# Tuning a minibinder against a Rhodococcus SecB-like chaperone

The target was a SecB-like chaperone from an unclassified Rhodococcus. Its binding site combined an exposed strand edge, an adjacent helical surface and nearby loops. The 63-residue starting minibinder laid its third strand along that edge and its two helices across the rest.

Target sequence: MSQIAGIHGVFTNDIRAEAHHPPLDGPFILENNVNVMGQLSGDEMLVTARYVVTATTDDEDYPETAWTVDFKTIGVWELNSDAEGISHEALQSFALGYGVTTLHPYARETVQNLTGRLGYPGATIEILLSPMMGEEDIEIADPDTFEAS

Starting binder sequence: RRERRFDSPAEAFRYYLRIFRENFGPDNRDGEASLRFLFSRLPPDFAIAEEDGFVVFDLSRLR

A model of the two together, with the target as the first chain:
Amino acid sequence: MSQIAGIHGVFTNDIRAEAHHPPLDGPFILENNVNVMGQLSGDEMLVTARYVVTATTDDEDYPETAWTVDFKTIGVWELNSDAEGISHEALQSFALGYGVTTLHPYARETVQNLTGRLGYPGATIEILLSPMMGEEDIEIADPDTFEAS
Amino acid sequence: RRERRFDSPAEAFRYYLRIFRENFGPDNRDGEASLRFLFSRLPPDFAIAEEDGFVVFDLSRLR
Repeated sequence: MSQIAGIHGVFTNDIRAEAHHPPLDGPFILENNVNVMGQLSGDEMLVTARYVVTATTDDEDYPETAWTVDFKTIGVWELNSDAEGISHEALQSFALGYGVTTLHPYARETVQNLTGRLGYPGATIEILLSPMMGEEDIEIADPDTFEAS
Repeated sequence: RRERRFDSPAEAFRYYLRIFRENFGPDNRDGEASLRFLFSRLPPDFAIAEEDGFVVFDLSRLR
């Protein structure tokens, strides 16, 4: 039994982009901080992913911030039934699952577009989700093998 | 601010998967696959925090 009918749309708002210098040469170190929130609005579930991406020159002696982009990518899902009783933790689990993986490709395109407008070669943040995979294609890392390493 | 810390990505996955299934049903395979994929990419020193309704994590650390 599924309570999720499908996605209605994706949009971006609260866009800020700043070049802190005239275009600098790379290479750059990108830092991508993502804040994700799930919330209910009637029969719709909204996931807001705020991306703050900062490019810093790869210079241990004199690092400089080249640019920062800060925007919100918002997805809207429709529920099959009344959302009454969905806990805060359930909204977070939805946001982490469907939300982040759905919204990240849009955020990648937004970063590339905004940084190009700032006079830099369009930046590409990391791919979060490869093409749709079956459940057999995804494994959770074993913490015991990690510690032994 | 409320922080939720886990000993491993596998522990975090199990926690959120249980909550997901309890609230959205046991047969939402796409959502479960997305959770599994996200947590399978986290580094061992990850943190998941909650701040005023936001889950905060650092995507620059995903593999």

All structures here were modeled, so every effect on binding is a prediction rather than a measurement. Each mutant was made from, and compared with, the current lead, initially the starting design. Substitutions always refer to the binder.

## 1. F37Y

This substitution in helix 2 was computed to be about neutral, and it was not kept. Binder F37 had contacted target L128, L129, M133 and I138, whereas tyrosine held only the leucines. Its hydroxyl apparently offered no net benefit on this nonpolar patch.

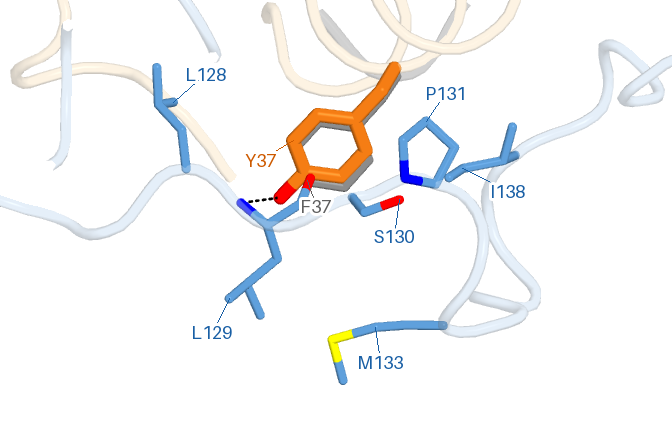
F37Y, with the old side chain in gray, the new one in orange, and target residues including L128, L129, M133 and I138 in blue. These views use one predicted model apiece and draw its polar contacts as dashes; the text counts only contacts that most of the models share.

## 2. Y16F and F20A

Together, Y16F and F20A underperformed in silico, and the mutant could not be placed reliably on the target. In the current lead, these helix 1 rings covered target S93, F94, L96 and Y98. Shrinking one to alanine plausibly removed useful packing, though the lost tyrosine hydroxyl may also have mattered.

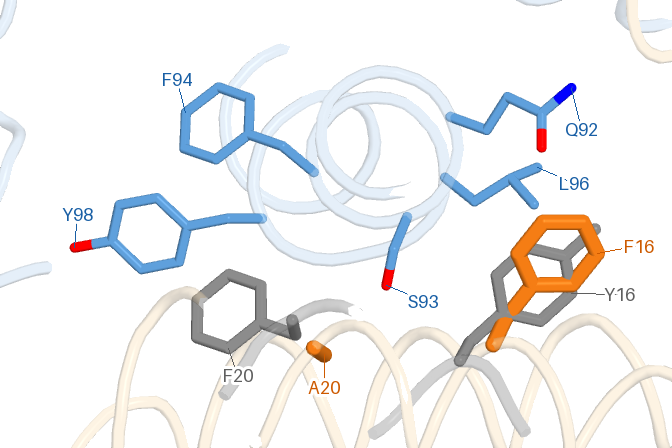
Y16F and F20A beside target S93, F94, L96 and Y98.

## 3. G25I and L59I

The loop substitutions G25I and L59I were expected to reduce affinity, and they left the binding mode uncertain. Binder G25 had only grazed target M1, while L59 had paired its backbone with target N32 and rested against V34 and Y51. A beta-branched side chain may have strained either loop.

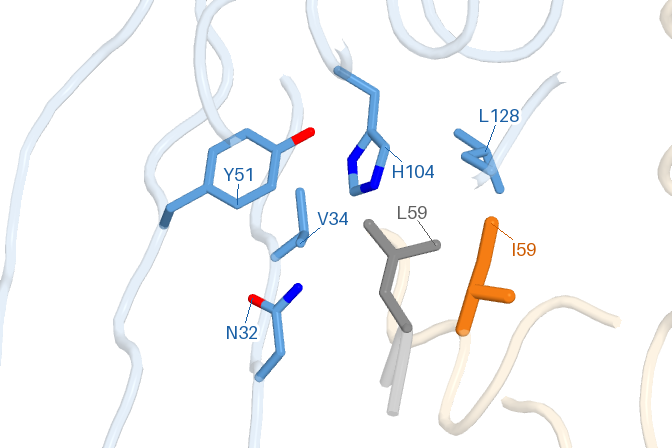
L59I laid onto the earlier design's pose, near target N32, V34 and Y51.

## 4. G31Y and F37I

With G31Y and F37I, the mutant far outperformed the starting design in silico and became the current lead. Where glycine had scarcely reached target Y98, tyrosine lay against S93, G97 and Y98 and hydrogen-bonded to the S93 backbone. Binder I37 kept target L128 and L129, exchanging M133 and I138 for T101.

Binder R41 also gained a salt bridge to target E126. Helix 2 may have seated better, but this comparison could not divide the credit between the substitutions.

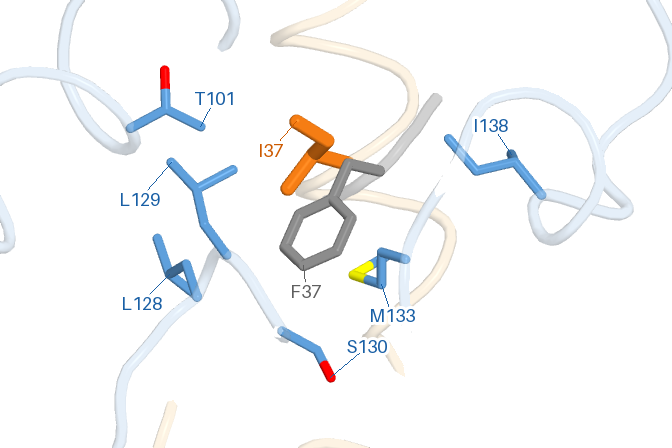
F37I among target T101, L128, L129, M133 and I138.

## 5. F54D and V55G

Combining F54D and V55G in strand 3 was computed to be unfavorable. Aspartate lost the ring's packing against target N35, V36, M37 and T48. Glycine gave up the backbone pairing with target V36 and bonded to H88 as the binder shifted. Both replacements are poor strand formers, which could explain the disruption.

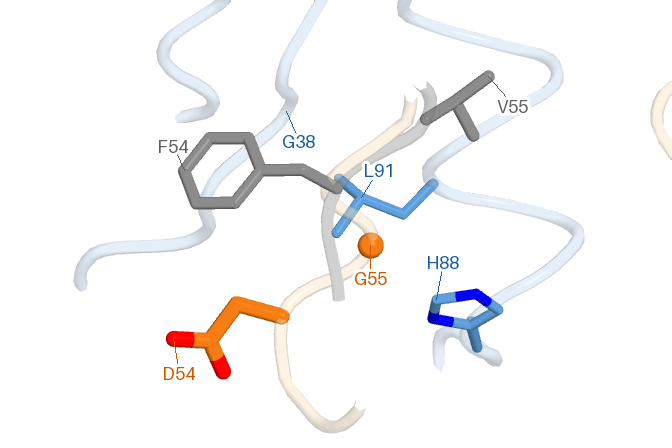
F54D and V55G near target G38, H88 and L91, with the old binder laid onto the new pose.

## 6. D30P

D30P underperformed the current lead in silico. The aspartate had leaned against target Y98 and hydrogen-bonded to it, while proline made no lasting contact. The salt bridge from binder R41 to target E126 also disappeared, suggesting that proline disturbed the placement of helix 2.

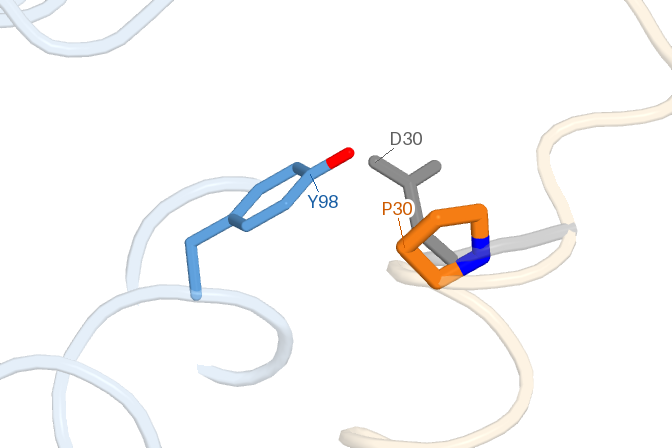
D30P next to target Y98.

## 7. F57V

F57V was expected to enhance affinity and was carried forward. Valine preserved the backbone hydrogen bonding to target V34 but lost the ring's packing against V34, V36, L96 and V100. Nearby, binder S60 regained backbone pairing with target N32. Valine's preference for strands may have helped, since the lost packing alone would not explain a gain.

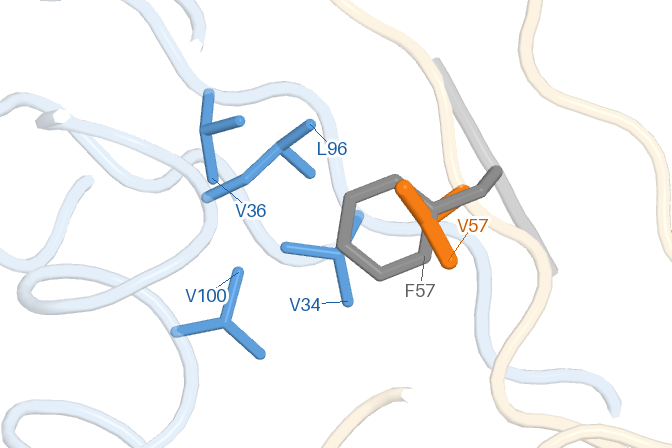
F57V facing target V34, V36, L96 and V100.

## 8. V55E

The computed effect of V55E was unfavorable. Glutamate retained the backbone pairing with target V36 and the contact with Q92, but no longer touched L96. Placing a charge beside that leucine probably carried a desolvation cost.

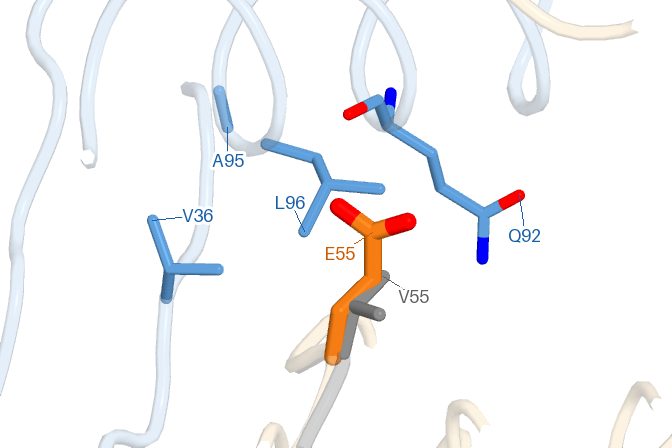
V55E beside target V36, Q92 and L96.

## 9. Y31L

A reduction in affinity was expected from Y31L. Leucine still touched target Y98, but lost tyrosine's contacts with S93 and G97, including the hydrogen bond. Binder F20 also came away from target Y98. Leucine may have taken up room here without supplying the interactions that compensated for tyrosine's bulk.

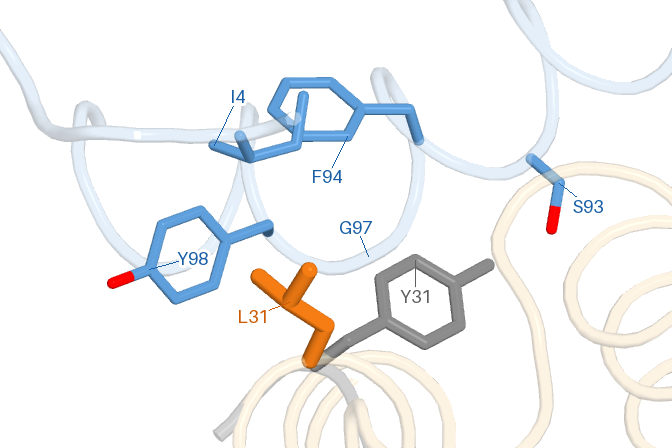
Y31L near target S93, G97 and Y98.

## 10. Y31G and F54Y

The pairing of Y31G with F54Y was computed to be favorable, and this mutant became the current lead. The restored glycine hydrogen-bonded through its backbone to target Y98, and binder S34 gained contact with target G97 and a bond to the Y98 backbone. Binder Y54 covered target N35, V36 and M37 just as phenylalanine had. The contacts suggested a closer fit of helix 2, although neither substitution was tested alone.

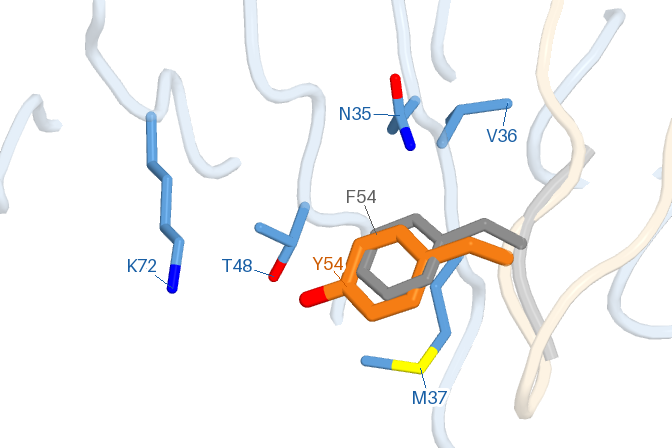
F54Y over target N35, V36 and M37.

## 11. D58S

D58S underperformed by a wide margin in silico. Aspartate had only brushed target N32 and N33, and serine actually added a hydrogen bond to N33. However, the binder shifted, separating its F24 from target I86 and its I37 from target T101. The local contacts did not explain the drop, which may have reflected that wider movement.

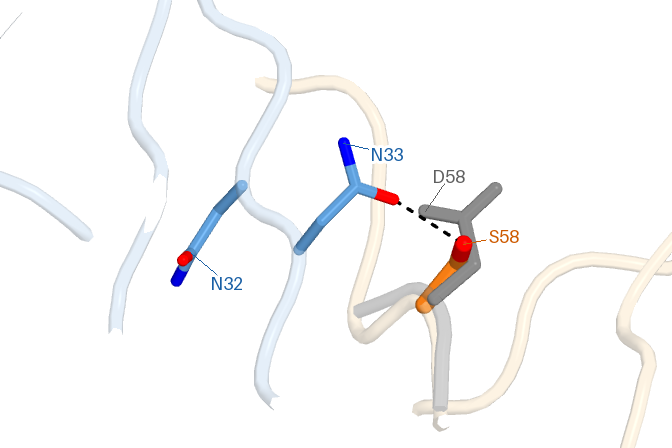
D58S alongside target N32 and N33.

## 12. F24L and R41N

F24L with R41N was expected to reduce affinity sharply. Leucine kept target I86 and F94 but fell short of I4, M45 and A90. Asparagine still touched target L128 and bonded to the L129 backbone, yet lost arginine's salt bridge to E126 and its bonds to the I127 and L128 backbone. Either loss of reach could have been costly.

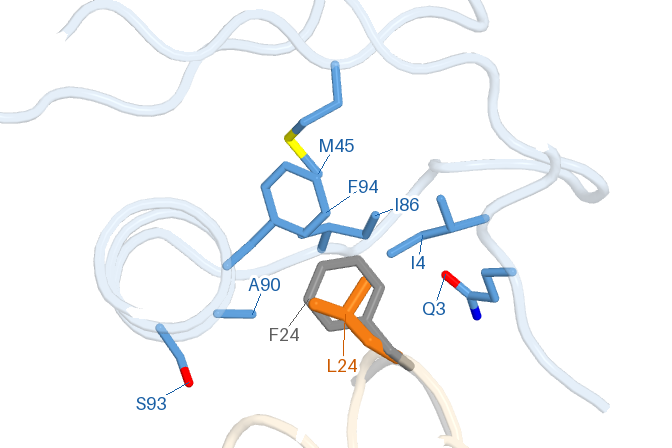
F24L among target I4, M45, I86, A90 and F94.

## 13. R41L and S60T

The mutant carrying R41L and S60T was computed to be strongly unfavorable. Threonine reproduced serine's contacts with target E31 and N32. Leucine stayed against target L128 but could form neither arginine's salt bridge nor its hydrogen bonds. That made R41L the likelier cause, though it was not isolated.

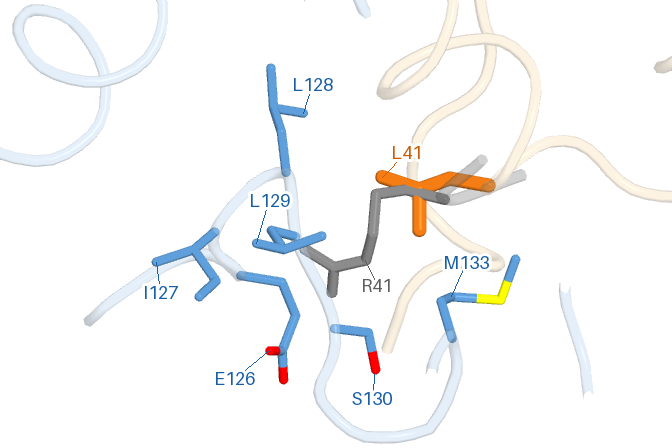
R41L beside target E126, I127, L128 and M133.

## 14. V55S

V55S performed about as well as the current lead in silico and was not adopted. Serine maintained the backbone pairing with target V36 and replaced valine's packing against Q92 and L96 with a hydrogen bond to Q92. Unlike glutamate, this small, uncharged group apparently made an even trade.

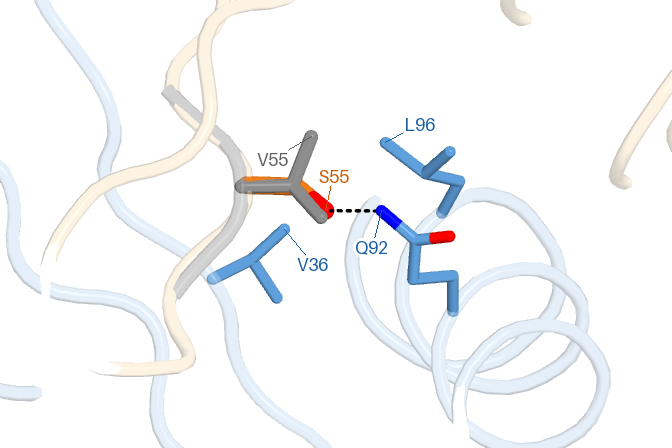
V55S near target V36, Q92 and L96.

## 15. D30S and Y54F

Little change in affinity was expected from D30S and Y54F, so the current lead stayed. Serine kept the contact with target Y98 and added a hydrogen bond, while phenylalanine covered the same target stretch, N35 to M37. Unless the effects canceled, the hydroxyl on binder Y54 contributed little.

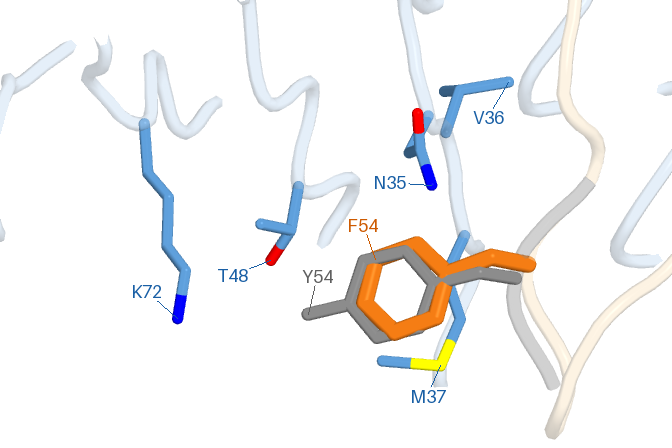
Y54F against target N35, V36 and M37.

## 16. A10S and L59V

In silico, A10S with L59V greatly underperformed. Alanine had made no stable contact, and serine only skimmed target E139 and F146. Valine remained against target V34 but lost leucine's backbone pairing with N32. Fraying at the end of the paired strands was one possible cause, as was an effect of serine on the binder's fold.

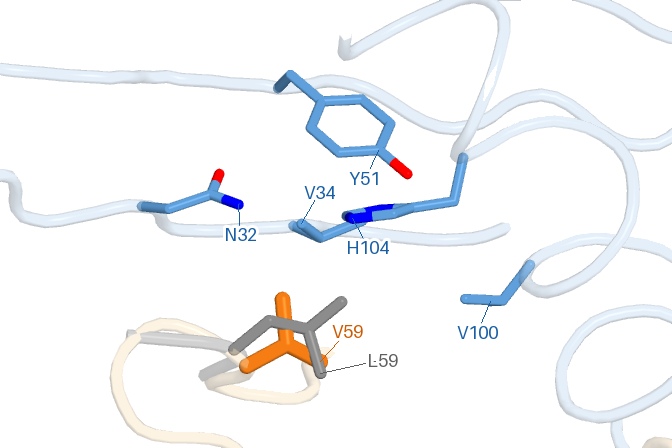
L59V near target N32, V34 and Y51.

## 17. G31S and E50K

G31S and E50K were jointly computed to be unfavorable. Serine lost glycine's backbone bond to target Y98, and binder F20 and F24 parted from target Y98 and F94, respectively. Lysine gave up glutamate's hydrogen bonds to target H88 and Q92. Crowding at the first site and loss of an acceptor at the second could both have contributed.

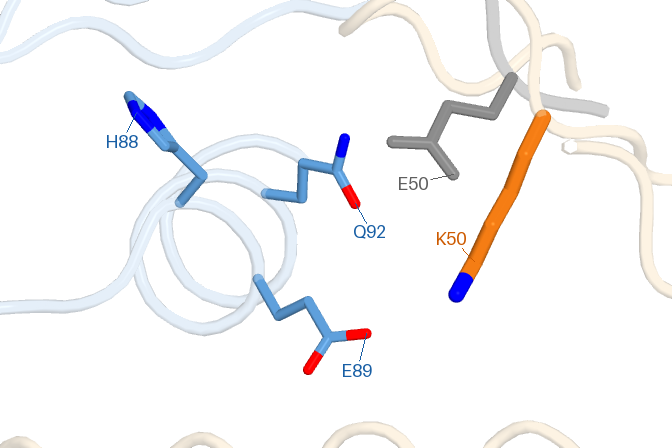
E50K beside target H88, E89 and Q92.

## 18. G31S and I37V

Combining G31S with I37V was expected to reduce affinity. Serine touched target Y98 without glycine's backbone bond, and binder F20 and F24 lost the same contacts as in the previous mutant. The shorter valine retained target L129 but not T101 or L128. The recurring losses pointed toward G31S, although an underfilled patch around binder V37 may have added to them.

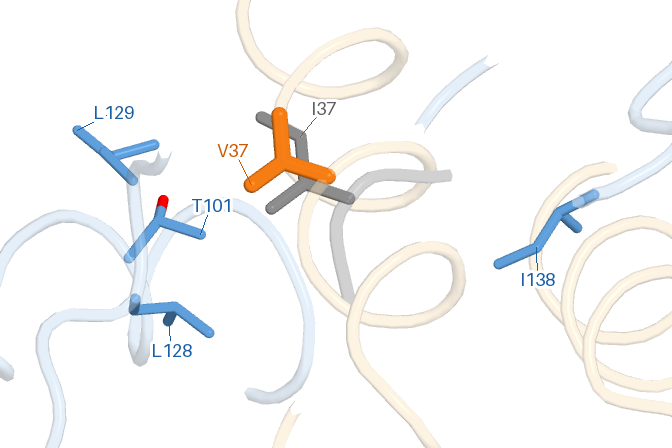
I37V near target T101, L128 and L129.

## 19. I37R and L59V

I37R with L59V was computed to be highly unfavorable, and no dependable model of the complex emerged. Arginine put a long, charged chain where isoleucine had met target T101, L128 and L129. L59V, which replaced a leucine contacting target N32 and V34, had already featured in a large predicted drop, so arginine could not take the blame alone.

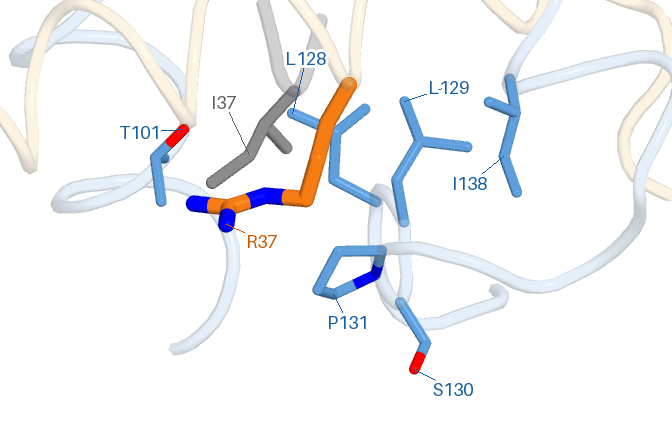
I37R with target T101, L128, L129 and I138.

## What this target wants from a binder

The best design was mutant 10, which far outperformed the start in silico. It carried F37I, F54Y and F57V, with binder position 31 back at glycine.

Final binder sequence: RRERRFDSPAEAFRYYLRIFRENFGPDNRDGEASLRILFSRLPPDFAIAEEDGYVVVDLSRLR

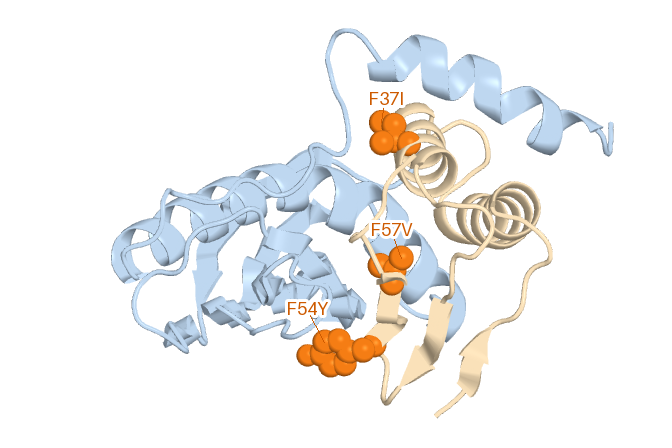
The final complex, with the target in pale blue, the binder in pale orange and side chains that differ from the start as orange spheres.

Along the target's strand edge, the predictions favored backbone pairing from binder V55, V57, L59 and S60 to target V36, V34 and N32. On the binder, that went with an aromatic ring at 54, valine or serine at 55, valine over phenylalanine at 57, aspartate at 58 and leucine at 59.

Over the helical surface, the favored designs kept binder Y16, F20 and F24 against the patch around target F94, L96 and Y98, with binder E50 bonding to target H88 and Q92. Glycine appeared to suit binder position 31, although tyrosine was accommodated. At the target loop from E126 to L129, the predictions favored a compact hydrophobe, binder I37, together with the reach and charge of binder R41.

The clearest substitutions to avoid were D30P, Y31L, V55E and especially D58S, each computed to be unfavorable alone. Paired substitutions also argued, less directly, against shrinking the helix 1 rings, replacing binder R41 or E50, putting serine at 31, or using a beta-branched residue at 59.